# Side-chain replacements in a minibinder against a Streptomyces YCII-related protein

Target, a Streptomyces YCII-related domain-containing protein (possibly one domain of it): MHLLIYVFTEPRASAEEALEPFRQHENNDGNWVGEWDWWAEGGRWHGHLDGRNKAAASEVRGMETFPASPFGFLTLQGEWVAREFWDDNGSQKTADYEARYSQYLASVPDETVVTVVDIHS

Starting binder, 75 residues: DLFELYKNKIKELFSKKERFEILEKYSDDPEAAGKFVHKELVKNGLISPNDSIDEIAEIFKYKIDKYGPYFRPSN

Predicted complex (target, then binder):
């Protein structure tokens, strides 16, 4: 299963390093935790950002992509934010996620790098 | 509401990861998803054999249609 994720980083930061805390592994309780077992920059969404896999947040704000927002995103602060897809309460949780994504994209510095990531799990 | 009832039954049996895997596997065939999930729910005593496969399939059709742009099958 592949999901469309945006990773937000400072211009010289690594999307790989930002994603590493979310690697799937077995925790001390024997439970699988994490978000991905492998990932690719672009992957199934190669070229999603006007033919690119990376762009400045200022450029992304002006783009028309399909879909217009990711399944989830990883913030500059290391927070993983994703859509609810099962218990979505009709359209309310979808609208809440879309608002949160739009507000976050508008709030970050213009030079913030958005990386399109295809996560597998 | 039968849609919500079966959504909750599916959540009782299948983890978040397993629900994604079902959506991935049956992304072009929600009726097959309905048949598979109905069988597993019956096997686990969560529904009766007389419960509707079509109502269960409608859940997967809705989820595939709504969330399809955001996910891709593994190849």
């Amino acid at each position: 299963m592949h999901l469309l994720i945006y990773v937000f980083t400072e211009p010289r930061a690594s999307a790989e390093e930002a994603l590493e805390p979310f690697r799937q592994h077995e925790n001390n309780d024997g439970n699988w935790v994490g978000e991905w077992d492998w990932w690719a920059e672009g992957g199934r969404w190669h070229g999603h950002l006007d033919g690119r896999n990376k762009a400045a947040a200022s450029e992304v704000r002006g783009m028309e992509t399909f879909p217009a927002s990711p399944f989830g995103f990883l913030t500059l602060q290391g927070e993983w934010v994703a859509r609810e897809f099962w218990d979505d309460n009709g359209s309310q949780k979808t609208a809440d996620y879309e608002a949160r994504y739009s507000q976050y994209l508008a709030s970050v510095p213009d030079e913030t790098v958005v990386t399109v990531v295809d996560i597998h799990s | 509401d039968l849609f919500e009832l079966y959504k909750n039954k599916i959540k009782e049996l299948f983890s978040k990861k397993e629900r994604f895997e079902i959506l991935e596997k049956y992304s072009d065939d929600p009726e097959a998803a309905g048949k598979f999930v109905h069988k597993e729910l019956v096997k686990n005593g969560l529904i009766s054999p007389n419960d509707s496969i079509d109502e269960i399939a409608e859940i997967f059709k809705y989820k595939i249609d709504k969330y399809g742009p955001y996910f891709r099958p593994s190849n």

The site comprised target strand residues M1–L4 and loops bearing R44–W45, F66–F71 and R83–D88. The binder met it with helices 1, 2 and 4 and its C-terminal loop. All structures, and every gain, loss or tie described here, were computed estimates rather than measurements. Each mutant was made from the running best, initially the starting binder, and compared with it.

## I59A

I59A was predicted to weaken binding. The helix 4 isoleucine had rested against target W86, while the mutant could not be placed reliably. Alanine was probably too small to support the indole ring.

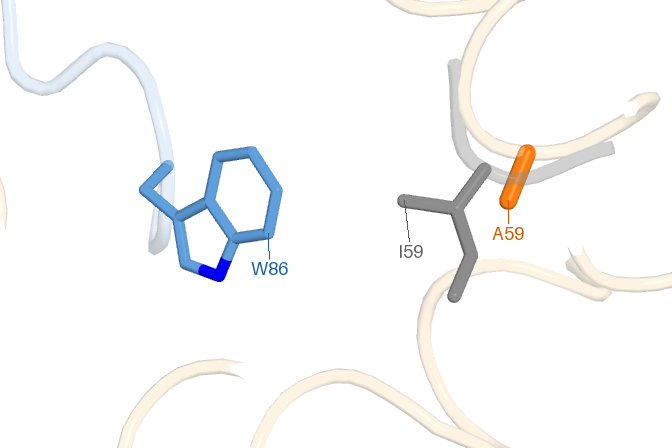
I59A beside target W86, with the old side chain gray, the new one orange and target residues blue. In every panel, a dashed line is a polar contact in that particular model; the discussion ignores those that don't recur across predictions.

## F20R

F20R came out behind in the prediction. On helix 2, phenylalanine had touched target M1, L3, F71 and F85; arginine kept only M1 and F85. Its charge likely suited this nonpolar patch poorly.

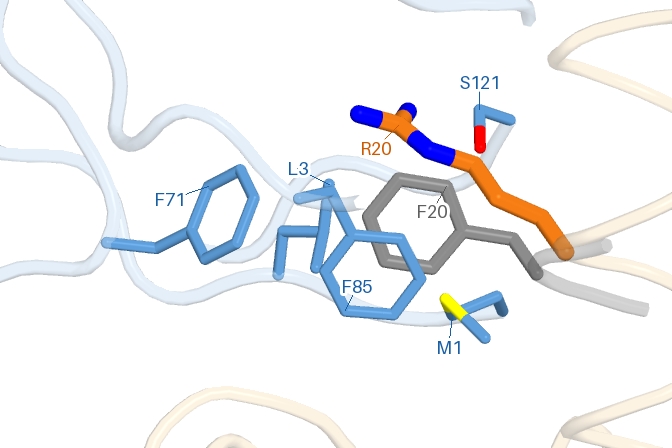
F20R with target M1, L3, F71 and F85.

## Y67F

Y67F left predicted binding about unchanged. Removing this helix 4 hydroxyl cost hydrogen bonds to target D88 and the E84 backbone, but the ring stayed on F85 and reached R83. Binder Y62 gained bonds to target D88 and S91, possibly compensating. Tyrosine was retained.

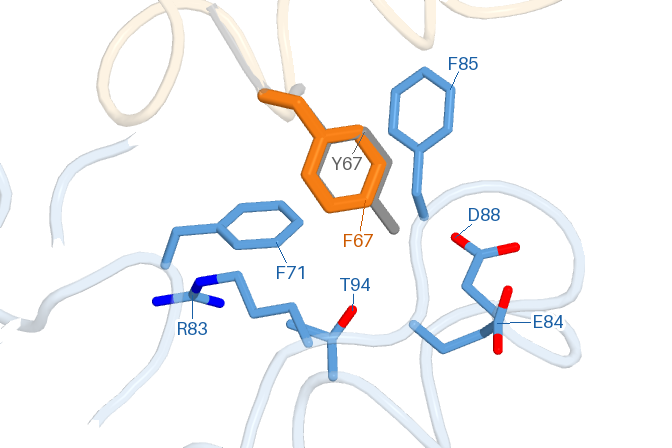
Y67F with target R83, E84, F85 and D88.

## Y70K

Y70K was predicted to diminish binding sharply. This helix 4 tyrosine had lain against target P67, P70, F71 and R83, hydrogen-bonding to R83 and pairing backbones with L4. No dependable arrangement emerged with lysine, which lacked a flat face and may have been repelled by target R83.

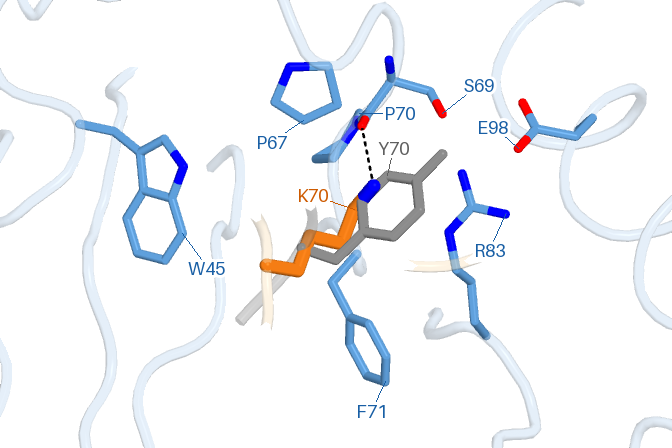
Y70K with target P67, P70, F71 and R83.

## K7Q + F71M + R72Q

K7Q + F71M + R72Q was predicted to strengthen binding and became the running best. Binder Q7, on helix 1, preserved the contacts with target W86, and loop residue Q72 preserved those with target H2, R44 and W45. Binder F71 had only grazed the target, whereas M71 settled against target M1, L3 and F71. Better packing and less positive charge near target R44 were both plausible causes, but no replacement was tested alone.

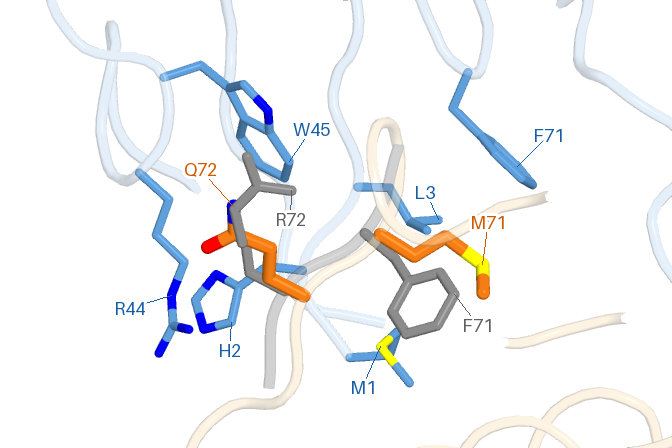
F71M and R72Q with target M1, H2, L3, R44, W45 and F71.

## F20L

F20L came out ahead in the prediction and was carried forward. Leucine kept target M1 and F85 but gave up L3. Arginine had touched the same residues, suggesting that nonpolar character mattered more here than reach.

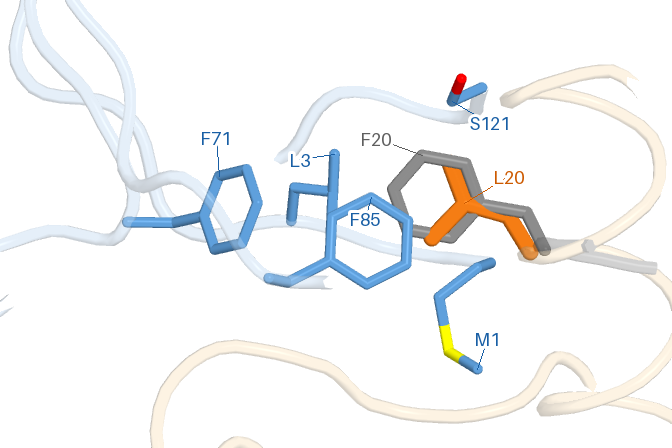
F20L with target M1, L3, F71 and F85.

## R19Y

R19Y was predicted to weaken binding greatly. The helix 2 arginine had lain against target W86, and tyrosine added F85. However, binder Q7 and I10 lost their packing on target W86, so the rigid ring may have crowded helix 1 away.

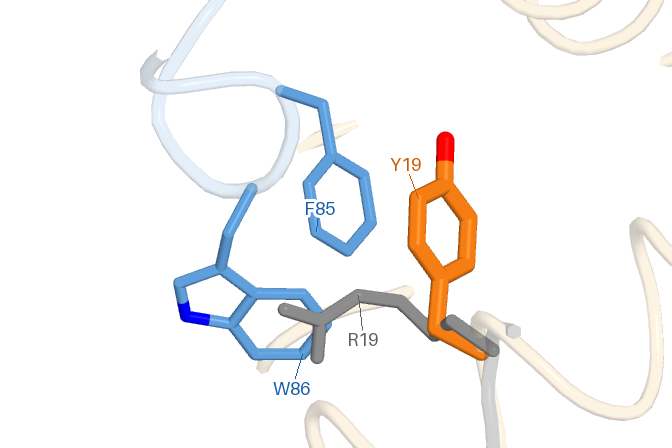
R19Y with target F85 and W86.

## P73Y

With P73Y, the mutant fell far behind in the prediction. Tyrosine kept this loop position's backbone hydrogen bond to target R44 and added contact with M1, while several hydrogen bonds elsewhere disappeared. The local contacts did not explain the drop; proline may have held the loop in shape.

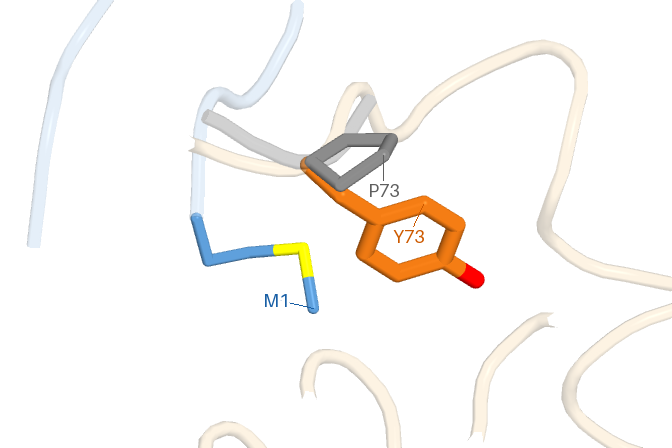
P73Y beside target M1.

## K11E + R19K + Y70Q

K11E + R19K + Y70Q was predicted to diminish binding. On helix 1, E11 forfeited the salt bridge to target D87, while binder K19 touched target F85 as well as W86. Binder Q70 lost target R83 but bonded to the S69 backbone. The charge reversal or the missing ring could have been responsible.

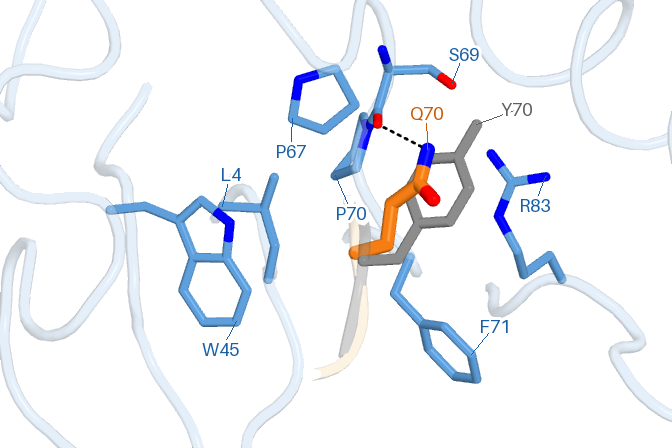
Y70Q with target L4, P67, S69, P70, F71 and R83.

## Y67E

A large loss of binding was predicted for Y67E. Glutamate still touched target F85 but lost R83 and the hydrogen bonds to E84 and D88. Since phenylalanine had been tolerated without those bonds, the likelier causes were losing the ring and placing an acid near target D88.

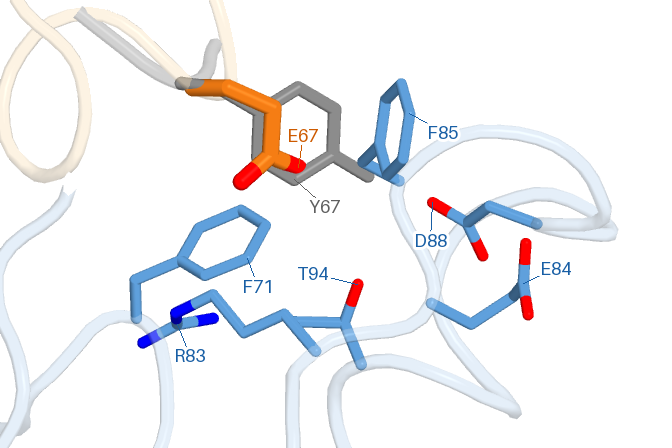
Y67E with target R83, E84, F85 and D88.

## E24D

E24D was predicted to boost binding and became the running best. The shorter helix 2 acid still touched target M1 and bonded to its backbone. Binder S74 regained a bond to that backbone, but binder Y62 and K66 lost hydrogen bonds, leaving the gain without a clear explanation.

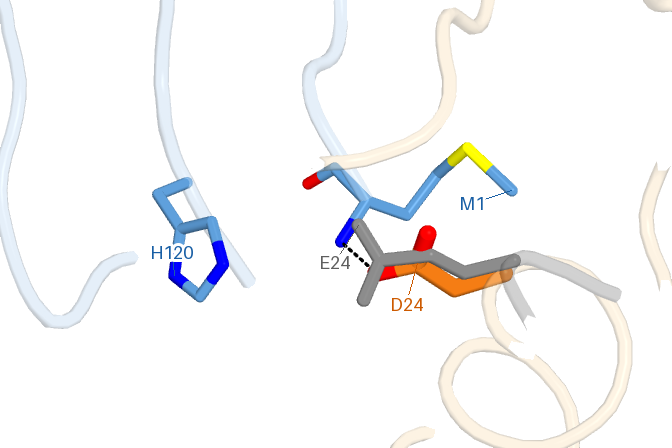
E24D with target M1 and H120.

## E4K + L23W + Y70R

E4K + L23W + Y70R came out far behind in the prediction. On helix 1, E4 had hardly reached target N89, whereas L23 on helix 2 had rested on target F85 and binder Y70 had filled its proline-lined site. The mutant's position was too uncertain to assign contacts. The result echoed Y70K, although the bulky tryptophan could also have contributed.

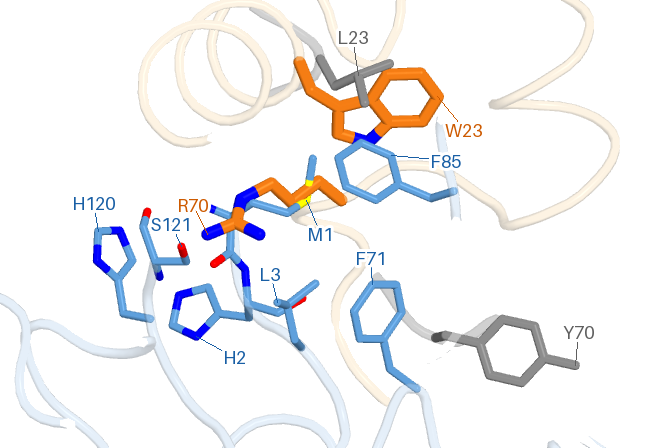
Y70R and L23W, laid onto the running best's pose, with target M1, L3, F71 and F85.

## F3Y + F60L + K63V

F3Y + F60L + K63V was predicted to weaken binding substantially. Position 3, on helix 1, went from no stable contact to brushing target D88. On helix 4, L60 stayed against target W86, but V63 could not make lysine's hydrogen bonds to the target F85 and W86 backbone. Binder Q7 also lost its bonds to target W86. An unanchored target loop was a plausible cause, though no replacement was isolated.

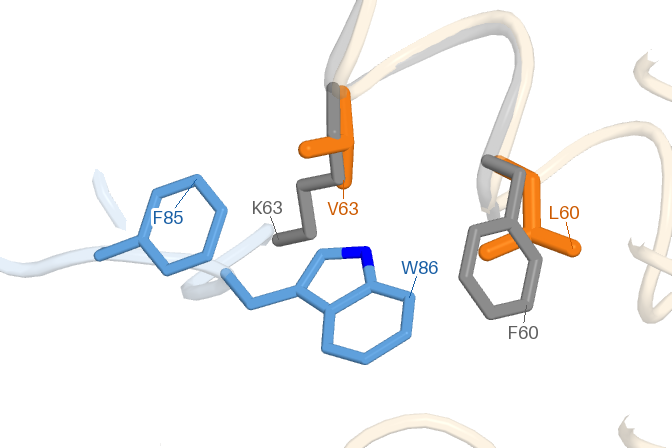
K63V and F60L with target F85 and W86.

## D24S

D24S made little difference to predicted binding, and aspartate stayed. Serine touched target M1 without bonding to its backbone, while binder K17 gained a salt bridge to target D37. The lost bond appeared dispensable or offset.

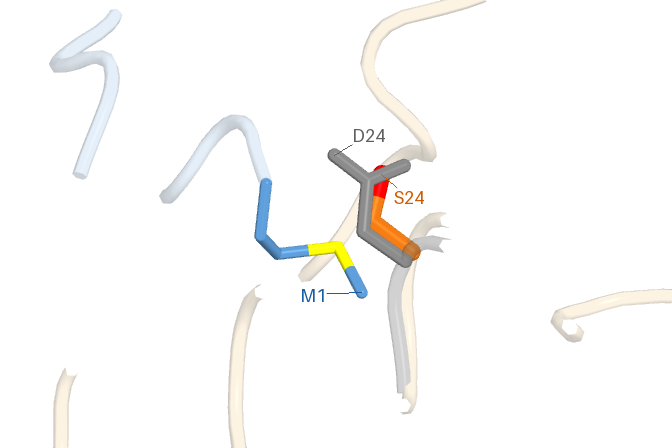
D24S beside target M1.

## K66R

K66R came out level in the prediction and was not adopted. Both helix 4 side chains formed a salt bridge with target D88, and a hydrogen bond moved from target S91 to T94. Either positive residue seemed adequate.

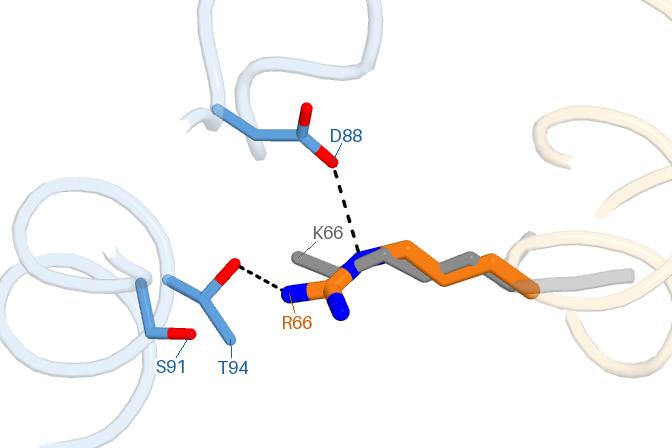
K66R with target D88, S91 and T94.

## Y70F

Predicted binding held steady with Y70F, so tyrosine remained. Phenylalanine kept the backbone pairing with target L4 and the packing on P67, P70, F71 and R83, and added S69. The ring apparently mattered more than the hydroxyl, whose bond to target R83 was already absent from the running best.

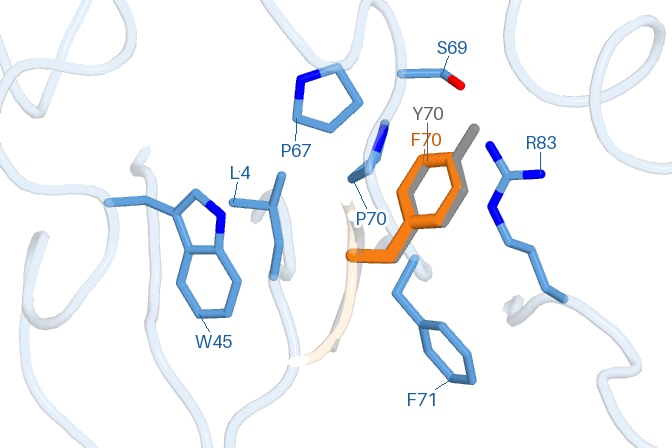
Y70F with target L4, P67, S69, P70, F71 and R83.

## F60Y

F60Y was predicted to neither strengthen nor weaken binding appreciably, and was not kept. Both rings lay against target W86, and the added hydroxyl found no target partner.

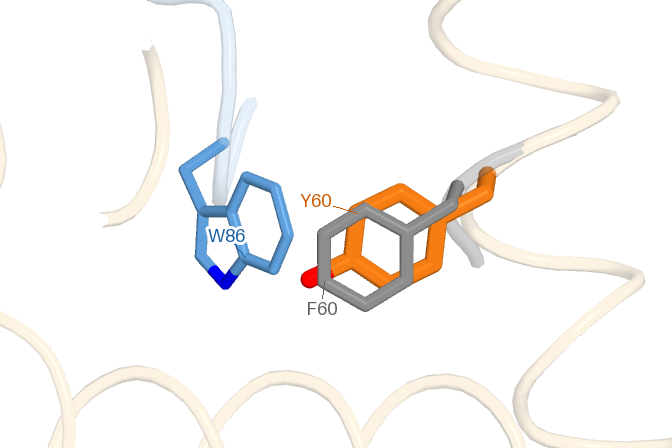
F60Y beside target W86.

## Y62L

Y62L tied in the prediction and was set aside. The helix 4 tyrosine had by then only skimmed target D88, and leucine made no lasting contact, consistent with a peripheral position.

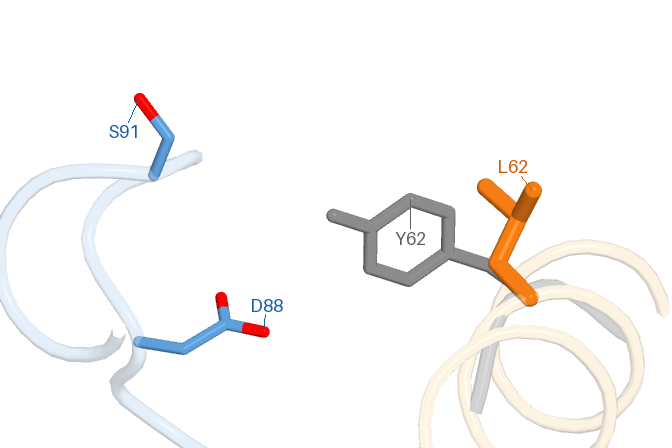
Y62L with target D88 and S91.

## The final design

The overall best carried K7Q + F20L + E24D + F71M + R72Q. It came out far ahead of the starting binder in the prediction, with a confidently modelled interface.

Final sequence: DLFELYQNKIKELFSKKERLEILDKYSDDPEAAGKFVHKELVKNGLISPNDSIDEIAEIFKYKIDKYGPYMQPSN

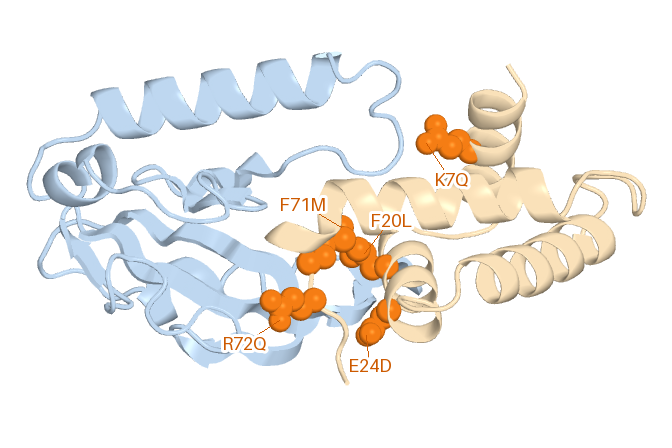
The final complex, with the target pale blue, the binder pale orange and side chains that differ from the start as orange spheres.

## What the predictions favored

The predictions favored enclosing target W86 with binder I10, R19, I59 and F60 (or Y60), while Q7 and K63 hydrogen-bonded to that loop's backbone. Binder L20, L23 and M71 supplied nonpolar cover for the target's M1, L3 and F85 patch. Binder positions 67 and 70 called for aromatic rings, with hydroxyls optional. Positive residues at binder positions 11 and 66 complemented target D87 and D88. Aspartate or serine suited binder position 24, and the binder's backbone at 70 and 72 paired with target L4 and H2.

The predictions disfavored, on the binder, alanine at 59, arginine at 20, glutamate at 67, lysine at 70, and tyrosine in place of R19 or P73. Replacing binder K11 or K63 was also suspect, though only on the evidence of combined mutants.